User: A phenylalanine on a loop just past a helix marks this site on a bacterial YCII-related domain-containing protein. The binder is a nanobody, numbered sequentially along its chain.

Target: MNEYALIMRHEDGTKIASPEQMQIWMKQTMDWIGSIAAQNKFVSGTGLPFDDALVVHSNNMVTNGPFGEIKETIGGFVIVKAESAHEAAEFAKGCPVLQGEGNTMEVRRIAKNDGTHQKFKRPL

Starting nanobody: QVQLVESGGGLVQAGGSLRLSCVVSGSISDNTVMGWYRQAPGKQRELVAAITSSGTEFYVDSVKGRFTISKDNAKKTVYLQMNSLKPEDTADYFCNLRPILSPREQVWGQGTQVTVSS

How do they meet?

Expert: The nanobody's CDR3 reaches that residue, target Phe42, while CDR1 and CDR2 lie along the target helix from Met30 to Gln39. Structures and outcomes here are computed rather than measured, each effect coming from a comparison of predicted interfaces.

User: What if the nanobody has valine in place of Thr52, tyrosine in place of Phe58, lysine in place of Arg98 and tyrosine in place of Pro103?

Expert: This mutant scores below the start and has no reliable pose. Valine lacks the hydroxyl with which Thr52 hydrogen-bonds to target Asp31, which may contribute.

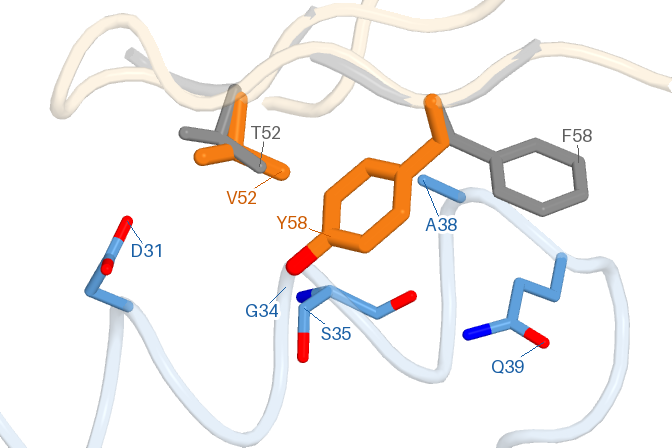
Tyr58 and Val52 overlaid on the earlier pose near target Asp31, Gly34 and Ala38, with old side chains gray, new ones orange and target residues blue. Each close-up shows one of several predicted models, with close polar atoms joined by dashes; some don't hold up in repeat predictions, and the text doesn't count them.

User: And tyrosine in place of Ala50, valine in place of Thr52 and phenylalanine in place of Pro103?

Expert: The calculation disfavors it, and its placement is uncertain. CDR2's Ala50 sits against target Ala38, possibly leaving no room for a ring.

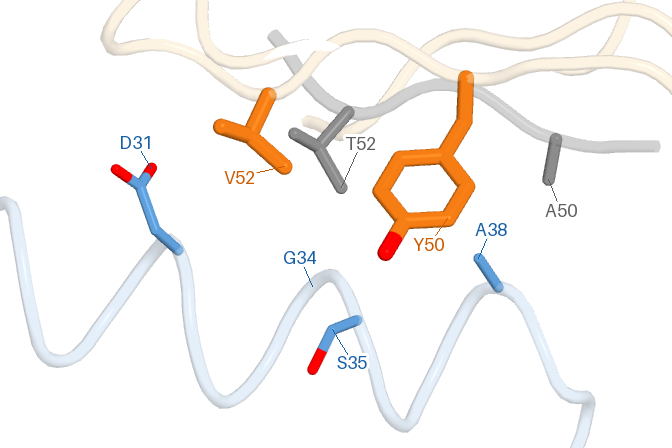
Tyr50 and Val52 with target Asp31, Gly34 and Ala38.

User: What about tyrosine in place of Phe58 with isoleucine in place of Pro99?

Expert: It comes out ahead in the prediction, becoming the best design so far. In CDR2, Tyr58 keeps the ring's contacts with target Ala38 and Gln39. Neither proline nor isoleucine at 99 steadily touches the target, but nearby Leu101 gains contact with target Ile33, perhaps because CDR3 settles differently.

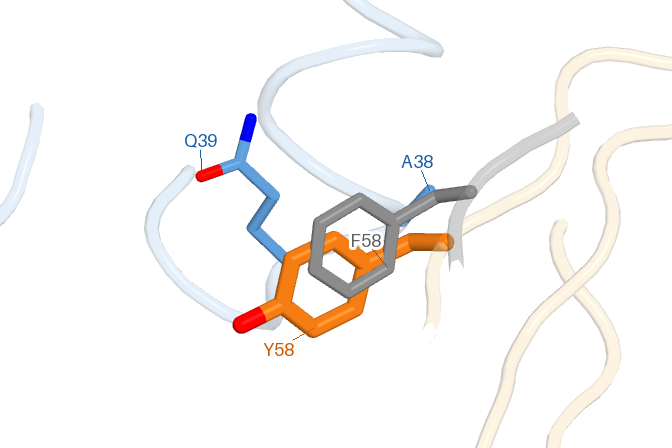
Tyr58 with target Ala38 and Gln39.

User: From there, phenylalanine in place of Thr52, tryptophan in place of Tyr58, lysine in place of Arg98 and isoleucine in place of Pro103?

Expert: That mutant is far inferior by the score, with no dependable pose. Thr52 lies against target Gly34, and Tyr58 against target Ala38 and Gln39, so larger rings might push the helix away.

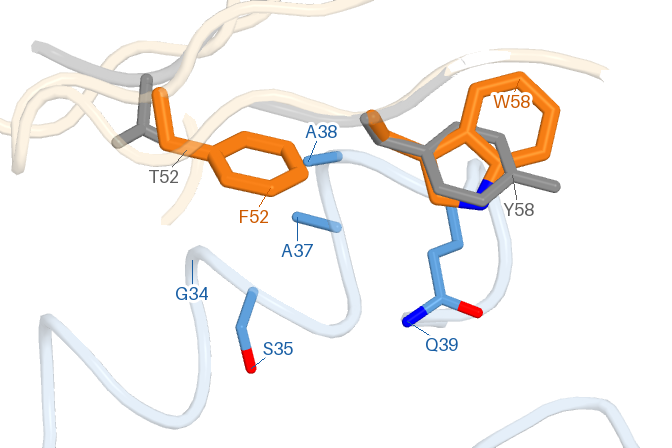
Phe52 and Trp58 overlaid on the earlier pose near target Gly34, Ala38 and Gln39.

User: Glutamate in place of Asn31, isoleucine in place of Thr32 and isoleucine in place of Thr56?

Expert: The calculation favors this, and all three carry forward. In CDR1, Glu31 preserves the contact with target Met30, while position 32 still has no steady partner. In CDR2, Thr56 by now rests on target Ser35, and the longer Ile56 also reaches target Asp31. That extra coverage may explain the gain, though it is not isolated.

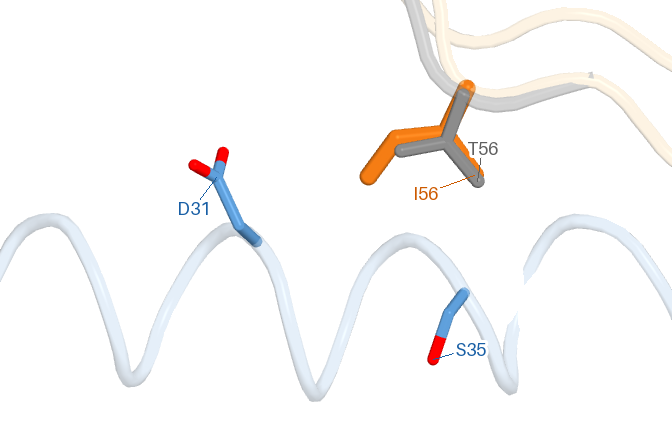
Ile56 with target Asp31 and Ser35.

User: Phenylalanine in place of Ile100 and proline in place of Leu101?

Expert: It falls far behind in the prediction, and no clear pose emerges. CDR3's Ile100 covers target Met30, Gly34 and Ala37, while Leu101 meets target Met30, Ile33 and Phe42. A bulky ring and a backbone-constraining proline could spoil this hydrophobic fit.

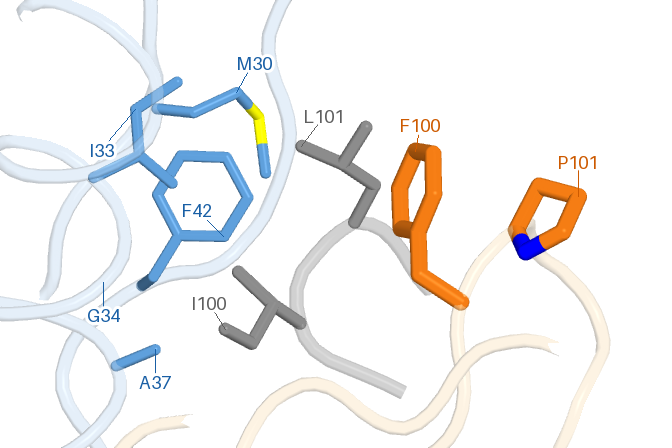
Phe100 and Pro101 overlaid on the earlier pose near target Met30, Ile33 and Phe42.

User: Leucine in place of Tyr58 and glutamine in place of Arg98?

Expert: This scores far below the best design so far. The nanobody shifts, and Leu58 touches target Ser35 instead of Ala38 and Gln39. Gln98 retains arginine's hydrogen bond to the target Ala37 backbone but loses target Asn40. The nanobody's Val33 and Ala50 leave target Ala38, and new hydrogen bonds elsewhere apparently cannot compensate.

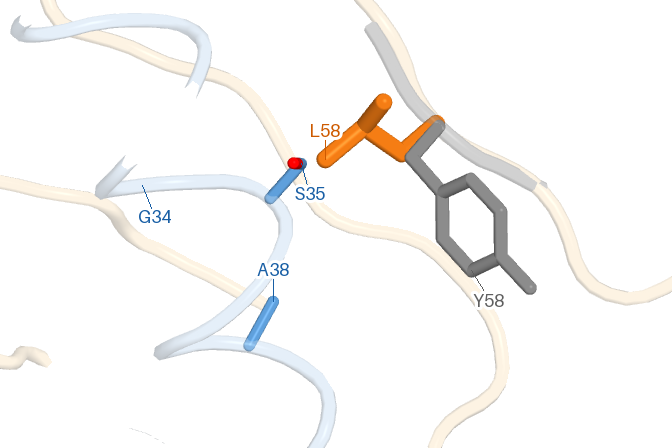
Leu58 near target Gly34, Ser35 and Ala38, with the old binder overlaid on the new pose.

User: Valine in place of Met34, isoleucine in place of Glu57, serine in place of Arg104 and aspartate in place of Glu105?

Expert: This mutant is superior by the score and becomes the best design so far. None of these CDR positions steadily touches the target before or after, so contacts do not explain the gain.

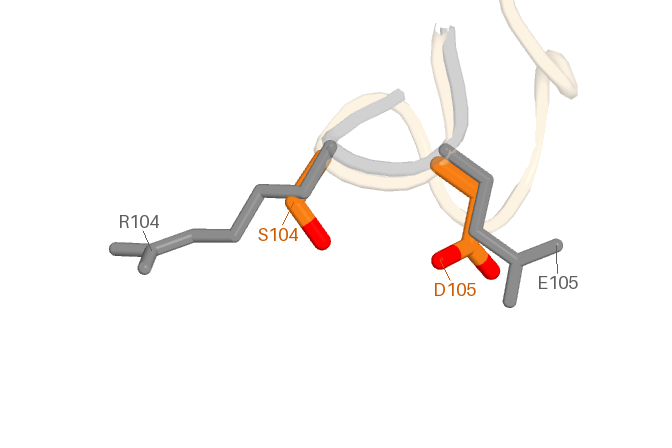
Ser104 and Asp105, with no target residue close enough to draw.

User: Leucine in place of Glu31 and lysine in place of Ile100?

Expert: The calculation strongly disfavors it, leaving the pose unresolved. Glu31 contacts target Met30, and Ile100 lies on target Gly34 and Ala37, a nonpolar surface that probably suits a charged lysine poorly.

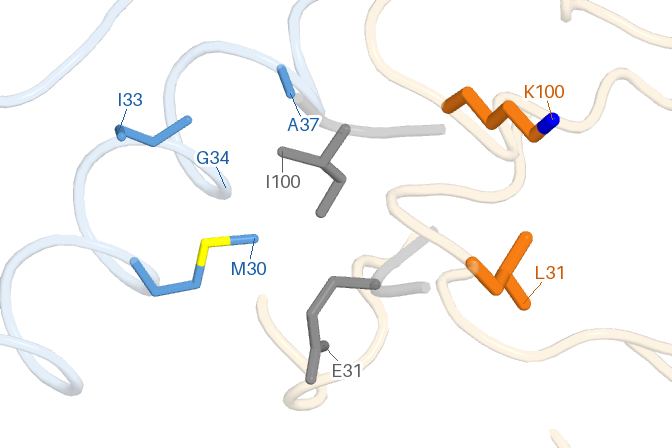
Lys100 and Leu31 overlaid on the earlier pose near target Met30, Gly34 and Ala37.

User: Glutamine in place of Glu31, leucine in place of Tyr58, arginine in place of Leu101 and serine in place of Pro103?

Expert: It comes out far behind in the prediction. In a shifted pose, Gln31 trades target Met30 for hydrogen bonds to target Asp31 and the Lys27 backbone, while Leu58 loses target Ala38. Arg101 only grazes target Met30, and Ser103 gives up proline's contacts with target Phe42 and Val43. Polar gains seem a poor exchange for hydrophobic packing.

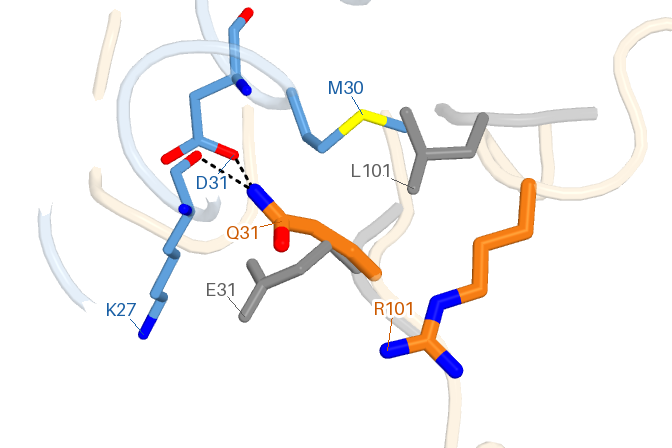
Arg101 and Gln31 near target Lys27, Met30 and Asp31, with the old binder overlaid on the new pose.

User: Tryptophan in place of Glu31, phenylalanine in place of Ala50, asparagine in place of Ile56 and tyrosine in place of Pro103?

Expert: By the score it is much inferior, with no trustworthy placement. Three rings replace residues already touching target Met30, Ala38, Phe42 and Val43, so crowding is plausible.

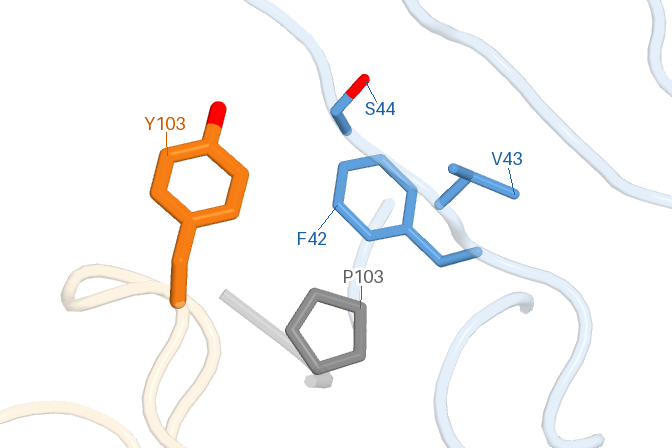
Tyr103 overlaid on the earlier pose near target Phe42 and Val43.

User: Isoleucine in place of Val33 and glycine in place of Ser54?

Expert: This scores far below the best design so far. CDR1's new Ile33 keeps contact with target Ala37 and Ala38, but Ile100 loses target Ala37, perhaps nudged aside. In CDR2, glycine cannot make serine's hydrogen bond to target Asp31.

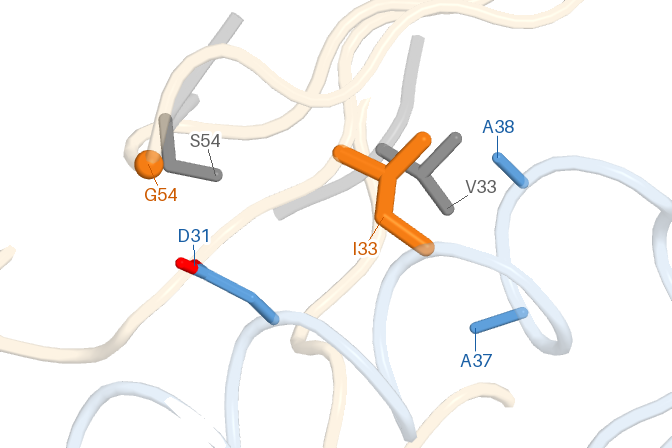
Binder Ile33 and Gly54 with target Asp31, Ala37 and Ala38.

User: Isoleucine in place of Tyr58 and tyrosine in place of Arg98?

Expert: It is heavily disfavored by the calculation and cannot be placed reliably. The mutations remove the ring over target Ala38 and Gln39 and the flexible chain against target Asn40, and either could matter.

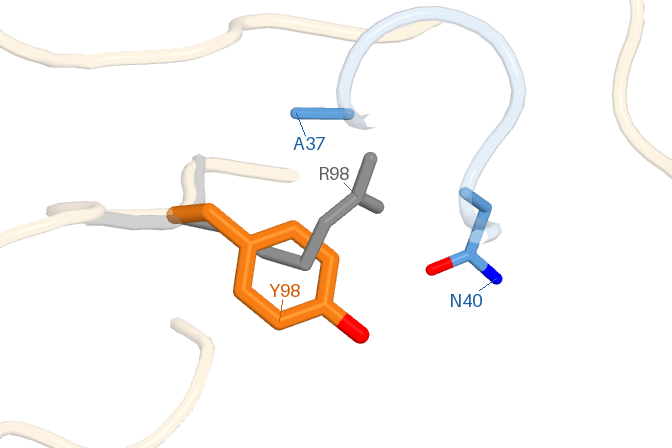
Tyr98 overlaid on the earlier pose near target Ala37 and Asn40.

User: Aspartate in place of Thr52, glutamate in place of Ile56 and phenylalanine in place of Leu101?

Expert: The prediction puts it far behind, without a settled pose. Two acidic side chains near target Asp31 may be repelled, and a ring may fit poorly in leucine's spot beside target Phe42.

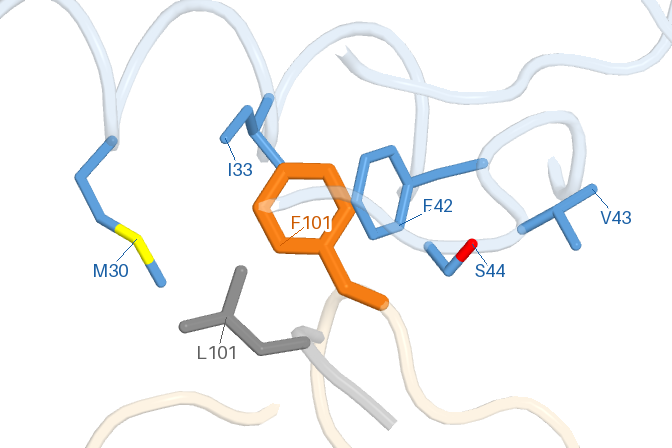
Phe101 overlaid on the earlier pose near target Met30, Ile33 and Phe42.

User: Isoleucine in place of Ser54 and tyrosine in place of Leu101?

Expert: This is far inferior by the score. Ile54 loses the hydrogen bond to target Asp31, and Tyr101 keeps target Ile33 but misses Met30 and Phe42. A new hydrogen bond from framework Tyr37 to target Asn40 seems not to offset these losses.

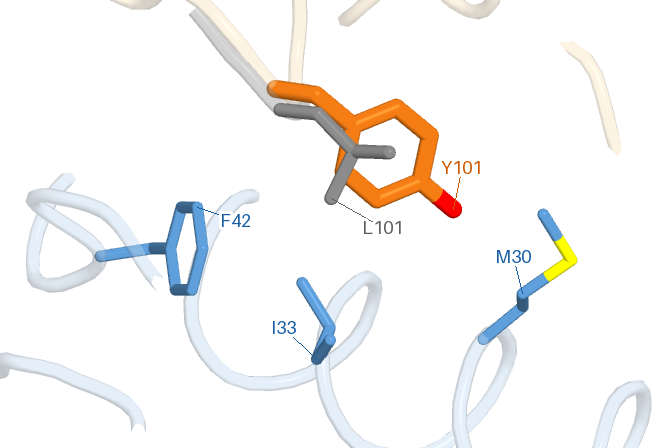
Tyr101 with target Met30, Ile33 and Phe42.

User: Which design is best overall?

Expert: The one carrying Glu31, Ile32, Val34, Ile56, Ile57, Tyr58, Ile99, Ser104 and Asp105. It scores far above the start, with a moderately confident predicted interface.

Final nanobody: QVQLVESGGGLVQAGGSLRLSCVVSGSISDEIVVGWYRQAPGKQRELVAAITSSGIIYYVDSVKGRFTISKDNAKKTVYLQMNSLKPEDTADYFCNLRIILSPSDQVWGQGTQVTVSS

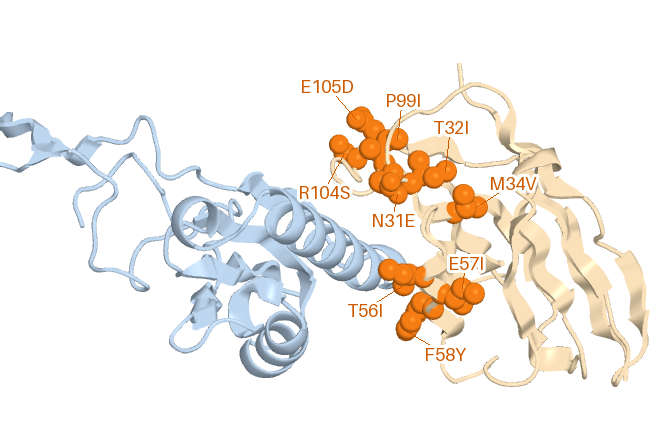
The final complex, target pale blue and binder pale orange, with side chains that differ from the start as orange spheres.

User: What does this target want from a binder?

Expert: Mutations always come in groups, so individual preferences are inferences. The predictions favor compact hydrophobic side chains in CDR3: Ile100 on target Gly34 and Ala37, Leu101 on target Met30, Ile33 and Phe42, and Pro103 on target Phe42 and Val43. Along the helix they favor small residues at binder positions 33, 50 and 52, Ser54 hydrogen-bonding to target Asp31, Ile56 over target Ser35, and Tyr58 across target Ala38 and Gln39, with Arg98 beside target Asn40.

They disfavor rings at binder positions 50, 52, 100, 101 and 103, positive charge at 100 or 101, acids at 52 and 56, and losing either the hydroxyl at 54 or the six-membered ring's fit at 58.